Interviewer: What is the target here?

Designer: A bacterial protein containing a muconolactone isomerase domain; the sequence may be one domain of it. The binder is a nanobody. Structures and outcomes alike are computed, not measured: each verdict on binding reflects how a structure prediction model scored the interface.

Interviewer: These are the sequences we start from, numbered straight along each chain rather than by an antibody scheme.
Target: MKFLVLFRMELALLSGEMATAVARMPRYAGPLEEKGKVLARYHLVGQHGGAWIYDVGSNEELERLLAMSPVYNFARYEIHPLADMPDPAAGLTEMPG
Starting nanobody: EVQLVESGGGLVQAGGSLRLSCAASGRTDSIRSMGWFRQAPGKERTFVARIAWGDGETYYADSVKGRFTISRDNAKNTVYLQMNSLKPEDTAIYYCAAKVLLGTGSLENYWGQGTQVTVSS

Folding the sequences together gives this model.
């Protein structure tokens, strides 16, 4: 199951603790990329946040992985389930003559 | 909307104990995590503890591990912070926080008003 996860730092929580959490993100991300749990990671241009693609076995696994993130205490999230794009041509070949 | 109300703060001697409560009301069926932050005078707000609503997994700041215990009562939508072996450096305003999943798919932070904890020597 794939999810687009957008996260942004809560500016009201700006602190040295938040800065330390952000610096720890590569240690969180590396193992997840190696295991195929994070397929892609992008920074949100002009914001303090990211757009990551997770590939997990369940909603519960996604929730655990987000809760383990160093930035969980400082971020707000948008979670978007993803599906494969259907082939638009397949419907046309099934239409009668 | 979710509203959070803290209680249980007060004055306690060093080495003593205190139990904080935070009751959630409103759209509480969407709560995914609850926890505590604290802010001492002139200092930044810092993380203390949280508990996940799904599996009950707990997370603690290093400065409170072994002394503080977070727990929950899902039927009352309430989280508790048992604070033992209190030290003067635990003196702060303690804020309840919740992560709430909105119908839009947003996971947002909600805050209580805070409760004062003062630890005297």
């Amino acid at each position: 199951m794939k999810f687009l996860v957008l996260f942004r730092m809560e500016l009201a929580l700006l602190s040295g603790e938040m800065a330390t959490a952000v610096a720890r993100m590569p240690r969180y991300a590396g193992p997840l990329e190696e295991k195929g749990k994070v397929l892609a990671r992008y920074h949100l241009v002009g914001q303090h946040g990211g757009a990551w693609i997770y590939d997990v076995g369940s909603n519960e696994e996604l929730e655990r992985l987000l809760a383990m993130s160093p930035v969980y205490n400082f971020a707000r999230y948008e979670i978007h389930p993803l599906a494969d794009m259907p082939d638009p041509a397949a419907g046309l070949t099934e239409m009668p003559g | 909307e979710v509203q959070l109300v803290e209680s249980g703060g007060g004055l306690v001697q060093a080495g003593g104990s205190l139990r904080l409560s935070c009751a959630a009301s409103g759209r509480t069926d969407s709560i995914r995590s609850m926890g505590w932050f604290r802010q001492a005078p002139g200092k930044e707000r810092t993380f203390v503890a949280r508990i996940a609503w799904g599996d009950g997994e707990t997370y603690y700041a290093d400065s409170v591990k072994g002394r503080f215990t977070i727990s929950r009562d899902n039927a009352k939508n309430t989280v508790y912070l048992q604070m033992n072996s209190l030290k003067p450096e635990d003196t702060a305003i303690y804020y309840c926080a919740a992560k709430v999943l909105l119908g839009t798919g947003s996971l947002e932070n909600y805050w209580g008003q805070g409760t004062q904890v003062t630890v005297s020597s």
Where does the nanobody sit?

Designer: On a mixed surface of the target: helix residues such as E63 and A67, the loop around Y72 and N73, and the strand from A75 to H80. In the starting model, the binder's R32 forms a salt bridge with the target's E63, R50 hydrogen-bonds to N73 and the backbone of A67, and K99 bonds to the backbone of Y72 and A75. G105 and L107 pair backbone to backbone with I79 and Y77. Framework residues F47 and W111 cover the edge near E17, N73 and L13.

Interviewer: The first round combines R32L in CDR1 with L107R and N109D in CDR3. Stronger binder, weaker binder, or no change?

Designer: Weaker binder, by a large predicted margin, so the starting design remains the incumbent. R32 held E63, L107 lay against Y77, and N109 bonded to E10 and the backbone of A75. With the substitutions, the model can't place the binder confidently. One likely factor is that leucine has no charge to offer E63.

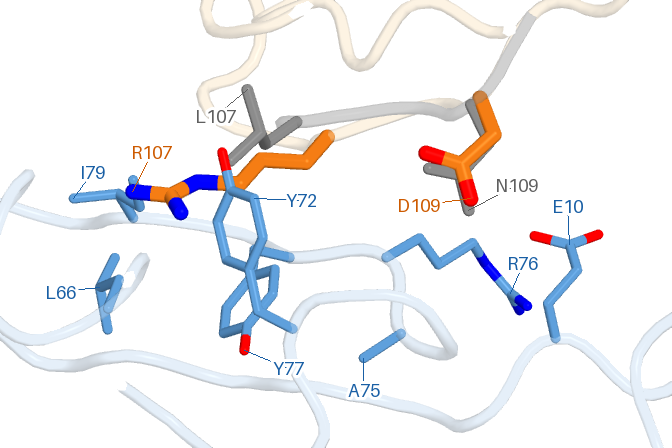
L107R and N109D laid onto the earlier pose, near target residues E10, R76 and Y77, with old side chains gray, new ones orange and the target blue. Throughout, dashed lines are the polar contacts of just the one model drawn; the description keeps to bonds found in a majority of the models.

Interviewer: Next, three neighbours in CDR3: G105L, S106M and L107A. How would you characterise the effect?

Designer: Unfavourable: predicted binding suffers badly, and the incumbent stays. G105 and L107 pair with the strand at I79 and Y77, while S106 only grazes Y77 and E78. No reliable placement survives. Alanine's smaller side chain probably covers Y77 less well, but the three changes can't be separated.

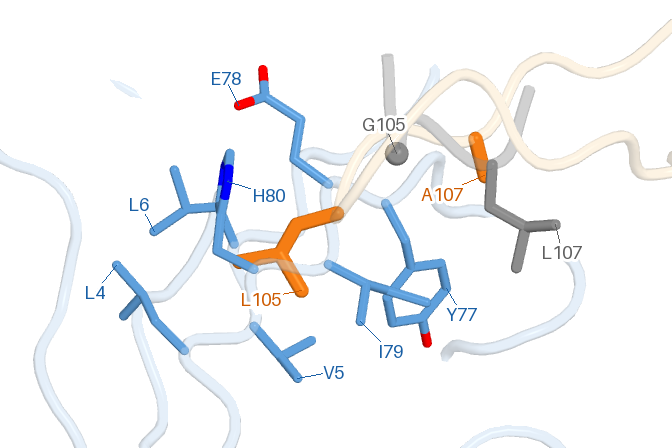
G105L and L107A laid onto the earlier pose, near target residues Y77, E78 and I79.

Interviewer: Is binding enhanced by Y59N in CDR2 with S106T and L107I in CDR3?

Designer: No, diminished, and heavily so in the prediction; the incumbent is kept. Y59 rested on A67, and L107 on Y77. Threonine and isoleucine are modest changes, yet the model loses its confident pose. The contacts don't explain so large a fall.

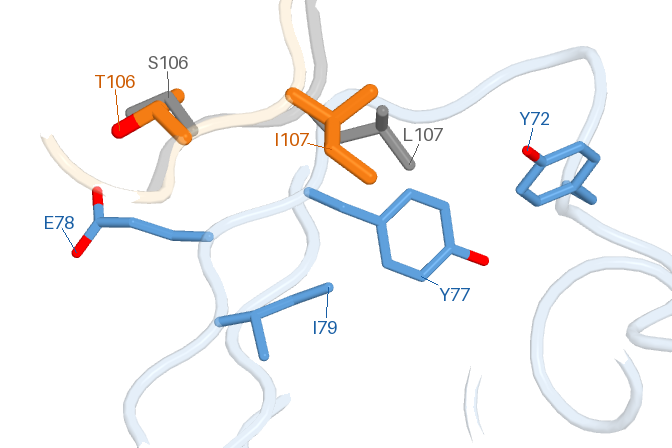
S106T and L107I, near target residues Y72, Y77, E78 and I79.

Interviewer: Your verdict on S33T in CDR1, A52L in CDR2 and E108D in CDR3: a help, a hindrance, or neither?

Designer: A help, the model predicts, and this variant becomes the incumbent. T33 still rests on Y72 and now hydrogen-bonds to it as well. L52 reaches A67, where A52 had no steady contact. There are costs: D108 gives up E108's contact with R76, and R50 loses its bond to N73 and its packing against Y72. The larger hydrophobic side chain at 52 may help outweigh them, though the round doesn't isolate it.

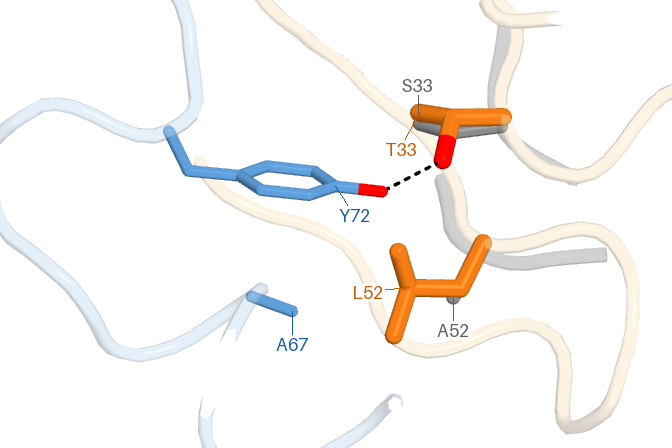
S33T and A52L, near target residues A67 and Y72.

Interviewer: From that new incumbent, does R32L with T33A and D55N do anything to binding?

Designer: Yes, it weakens it greatly, by the model's reckoning, and the incumbent holds. The R32 salt bridge to E63 and the T33 hydrogen bond to Y72 are both at stake, while D55 just brushes R64. The pose is no longer confident. Neither leucine nor alanine can replace those polar links, which plausibly contributes.

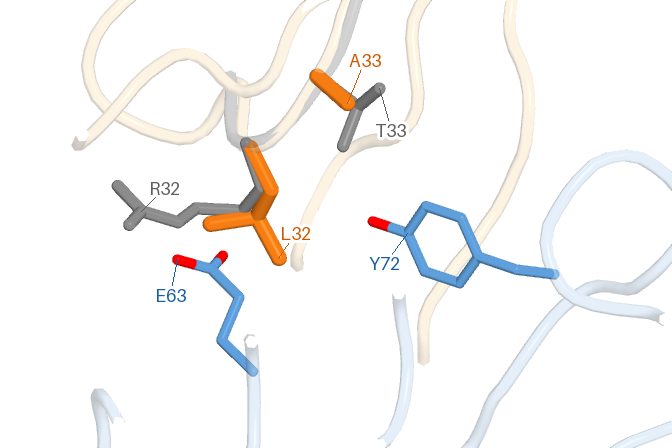
R32L and T33A laid onto the earlier pose, near target residues E63 and Y72.

Interviewer: Sort T33R, paired with D55T in CDR2, into a bin: stronger, weaker, or no change?

Designer: Weaker binder, with a large predicted loss; the incumbent is unchanged. T33 sits snugly against Y72, and D55 makes only slight contact with R64. The model finds no dependable arrangement for the pair. Arginine is much bulkier than threonine, so crowding at 33 is a reasonable suspicion.

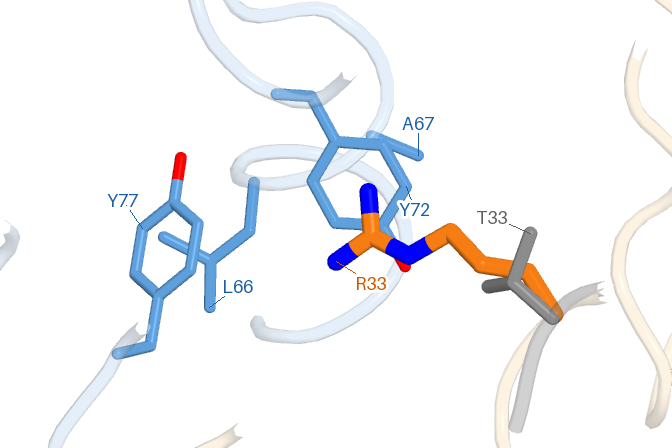
T33R laid onto the earlier pose, near target residues L66, A67, Y72 and Y77.

Interviewer: Characterise R32Q in CDR1 with K99G and L107Y in CDR3.

Designer: Unfavourable: predicted binding suffers severely, so nothing carries forward. K99's side chain bonds to the backbone of Y72 and A75 and lies against Y72. After the substitutions, the placement is lost. Glycine has no side chain to make those contacts, a likely contributor alongside the changes at R32 and L107.

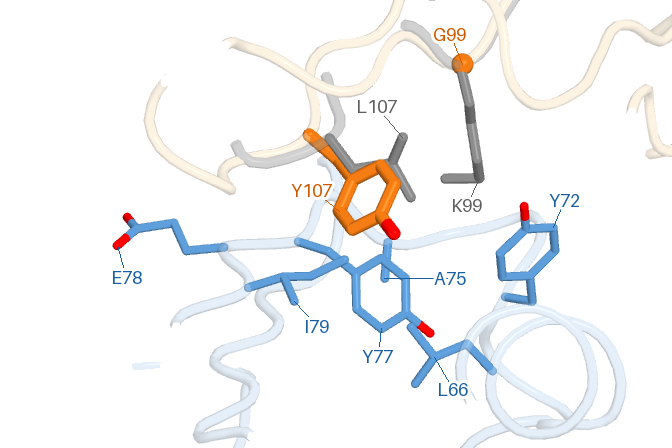
K99G and L107Y laid onto the earlier pose, near target residues Y72, A75, Y77 and I79.

Interviewer: Is binding enhanced by L52M and Y59L, both in CDR2?

Designer: Yes, enhanced, according to the prediction, and this pair becomes the incumbent. L52 touched A67; M52 touches E63, A67 and Y72. Position 59 merely skims N73 before and after. Elsewhere, R50 regains its hydrogen bond to N73, and N109 now rests on E10. Methionine's long, flexible side chain may account for the wider contact at 52, though Y59L came with it.

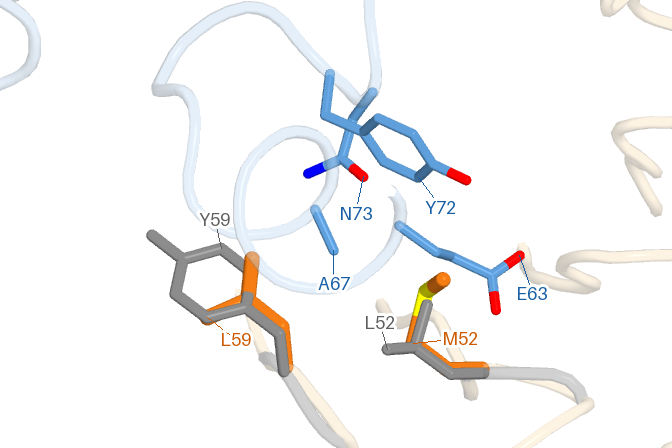
L52M and Y59L, near target residues E63, A67, Y72 and N73.

Interviewer: Now M52R in CDR2 with N109D in CDR3: a help, a hindrance, or neither?

Designer: A hindrance, and a large one in the model; the incumbent stands. M52 spans E63, A67 and Y72, while N109 sits against E10 and bonds to the backbone of A75. Neither set of contacts survives in a confident pose. Aspartate puts a negative charge beside the target's negative E10, so repulsion is a plausible reason.

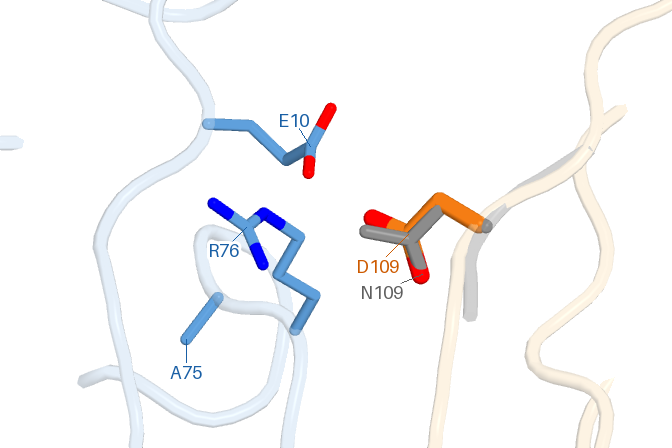
N109D laid onto the earlier pose, near target residues E10, A75 and R76.

Interviewer: Does T33S with G105K do anything to binding?

Designer: Yes, it is predicted to weaken it, though without the collapse seen in other rounds. The incumbent remains. S33 keeps only a faint touch on Y72, losing T33's hydrogen bond and closer packing. K105 preserves the backbone pairing with I79. The contacts therefore point towards position 33, but don't clear the lysine.

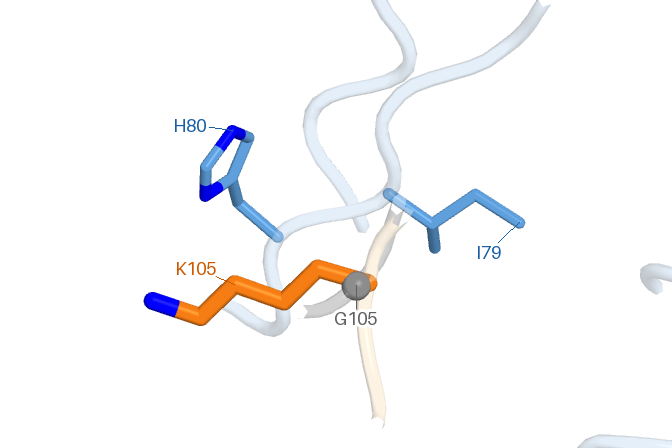
G105K, near target residues I79 and H80.

Interviewer: Which bin for R32N, M52D and S106Y, one substitution in each CDR?

Designer: Weaker binder, again by a wide predicted margin, and the incumbent is retained. R32 and M52 both contact E63; S106 lightly meets Y77 and E78. The model cannot settle the new version. Losing a positive charge and adding a negative one near E63 probably works against attraction there.

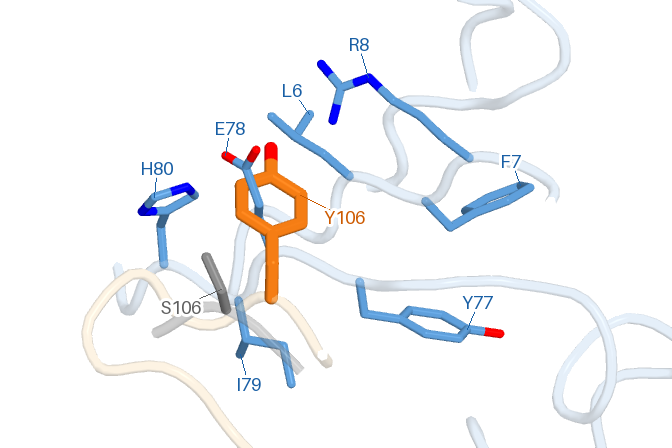
S106Y laid onto the earlier pose, near target residues F7, Y77, E78 and I79.

Interviewer: And the effect of T104N, G105Y and N109E, all in CDR3?

Designer: Unfavourable: predicted binding drops sharply, leaving the incumbent in place. T104 has a slight contact with H80, G105 pairs with I79, and N109 meets E10 and A75. Confidence in the pose disappears. Glutamate, like aspartate, would bring negative charge towards E10, which may be part of the problem.

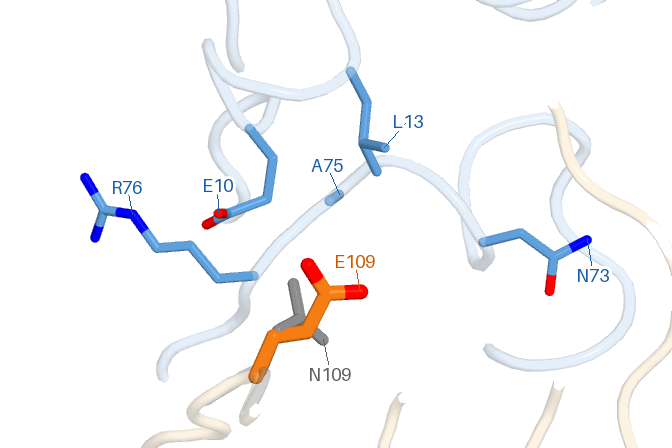
N109E laid onto the earlier pose, near target residues E10, L13, N73 and A75.

Interviewer: Is binding enhanced by M52V in CDR2 with G105R and S106N in CDR3?

Designer: No, much diminished in the prediction; the incumbent persists. M52's broad contact with E63, A67 and Y72 and G105's pairing with I79 are no longer modelled reliably. Valine is shorter than methionine and may reach less of that patch, but three changes leave the blame shared.

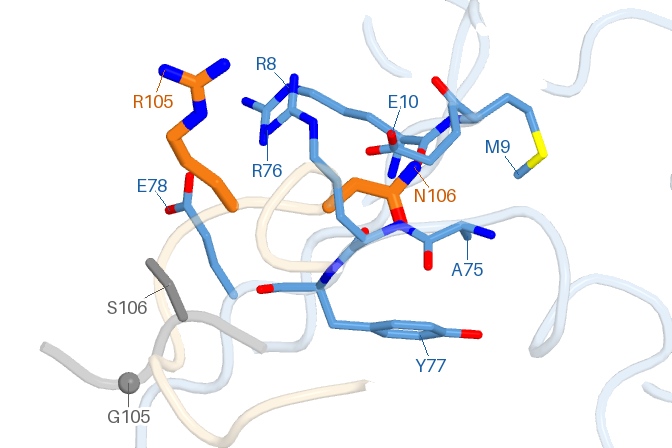
G105R and S106N laid onto the earlier pose, near target residues E10, R76, Y77 and E78.

Interviewer: Your verdict on M52I with L107R?

Designer: A hindrance, with a large predicted penalty, so the incumbent keeps its place. M52 covers E63, A67 and Y72, and L107 both pairs with and lies against Y77. The model loses that arrangement. Swapping a hydrophobic leucine for a charged arginine likely suits the Y77 contact poorly, though M52I may matter too.

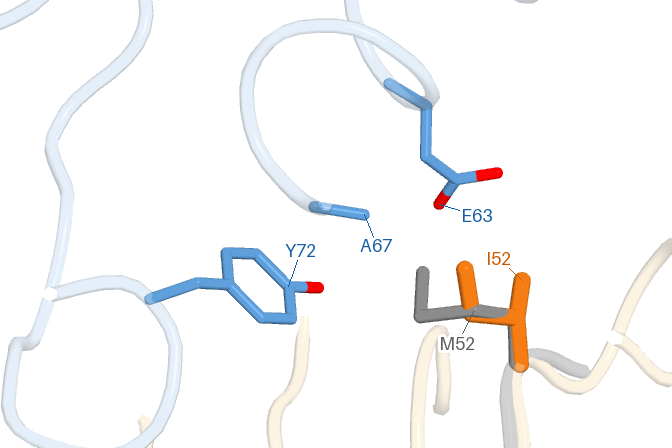
M52I laid onto the earlier pose, near target residues E63, A67 and Y72.

Interviewer: Does G105R with L107D, again in CDR3, do anything?

Designer: Yes, it weakens predicted binding drastically, and the incumbent is untouched. These positions carry the backbone pairing with I79 and Y77, and no trustworthy pose remains. Aspartate is small and charged where leucine offered a hydrophobic surface to Y77, a probable but unisolated cause.

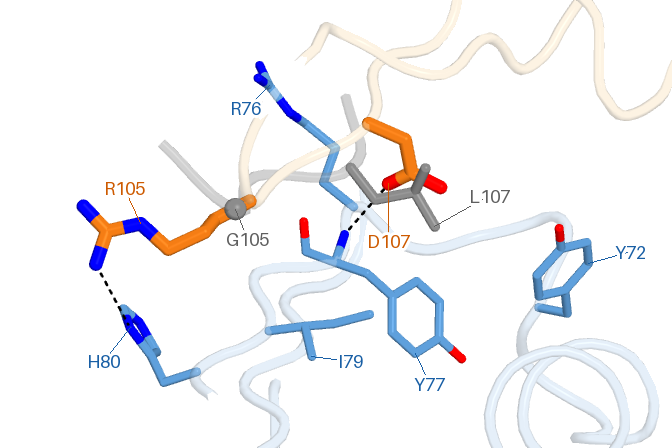
G105R and L107D, near target residues Y72, R76, Y77 and I79.

Interviewer: R32M in CDR1, R50K in CDR2, S106R in CDR3: stronger, weaker, or no change?

Designer: Weaker binder, by far, in the model's estimate; the incumbent carries on. R32 bridges to E63, and R50 bonds to N73 and the backbone of A67. Those links are not recovered with confidence. Lysine keeps R50's charge, but methionine cannot keep R32's, which may explain some of the loss.

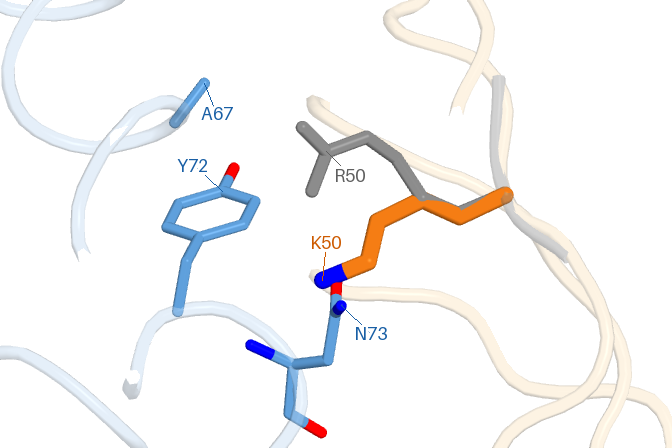
R50K laid onto the earlier pose, near target residues A67, Y72 and N73.

Interviewer: Characterise R50D with M52W, both in CDR2.

Designer: Unfavourable: binding is predicted to suffer greatly, and the incumbent stays put. R50's hydrogen bonds to A67 and N73 and M52's contacts with E63, A67 and Y72 all lose their confident model. Aspartate is shorter than arginine and opposite in charge, so it is unlikely to stand in for it. Bulky tryptophan could also contribute.

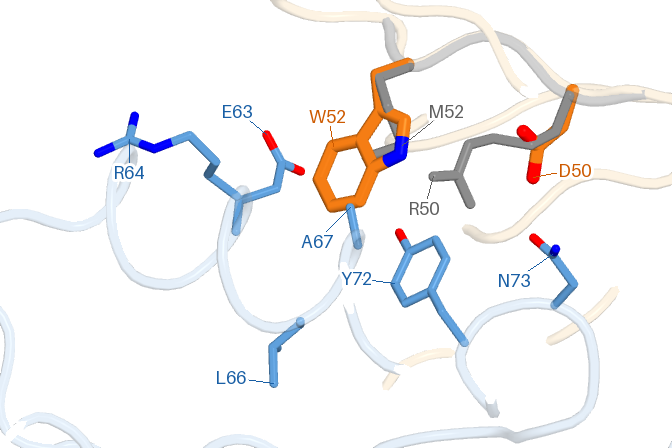
R50D and M52W laid onto the earlier pose, near target residues E63, A67, Y72 and N73.

Interviewer: Is binding enhanced by R32Y, L59F and S106T, spread across the three CDRs?

Designer: No, strongly diminished by prediction, and the incumbent is kept. L59 and S106 make only marginal contacts, with N73 and with Y77 and E78. R32 holds the salt bridge to E63. Tyrosine lacks arginine's positive charge, the likeliest reason the pose falls apart, though not a proven one.

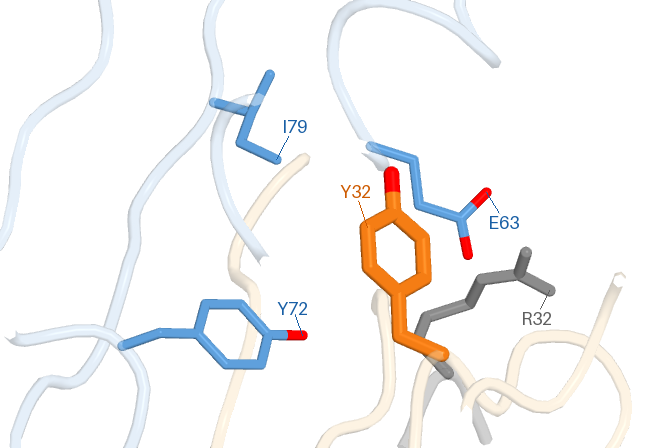
R32Y, near target residues E63, Y72 and I79.

Interviewer: So which design is the overall best?

Designer: The incumbent from the L52M and Y59L round. Against the start it carries S33T, A52M, Y59L and E108D, and its predicted binding is far stronger.
Best design: EVQLVESGGGLVQAGGSLRLSCAASGRTDSIRTMGWFRQAPGKERTFVARIMWGDGETLYADSVKGRFTISRDNAKNTVYLQMNSLKPEDTAIYYCAAKVLLGTGSLDNYWGQGTQVTVSS

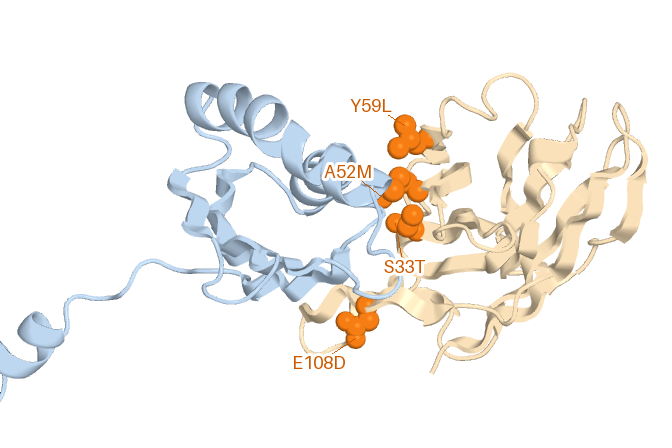
The whole complex, with the target pale blue, the binder pale orange and the side chains that differ from the start as orange spheres.

Interviewer: What does this target want from a binder?

Designer: The predictions favor a positive arginine at 32 facing E63; every replacement tried there sits in a failing combination. They favor arginine at 50 for N73 and the A67 backbone, and lysine at 99 for the backbone of Y72 and A75. Threonine suits 33, where a small side chain can both touch and hydrogen-bond to Y72. At 52, a long, flexible, uncharged methionine does best; charged, branched and bulky aromatic replacements all appear in losing rounds.

In CDR3, keep leucine at 107 against Y77. Even isoleucine fails in company, so hydrophobicity alone may not suffice. Keep neutral asparagine at 109, and avoid acids near E10. Glycine at 105 is the safer choice, although lysine preserves its backbone pairing. Changes at 106 bring no predicted gain, but always come with others. Most substitutions arrive in groups, so these are leanings, not isolated proofs, and whether any design really binds is unknown.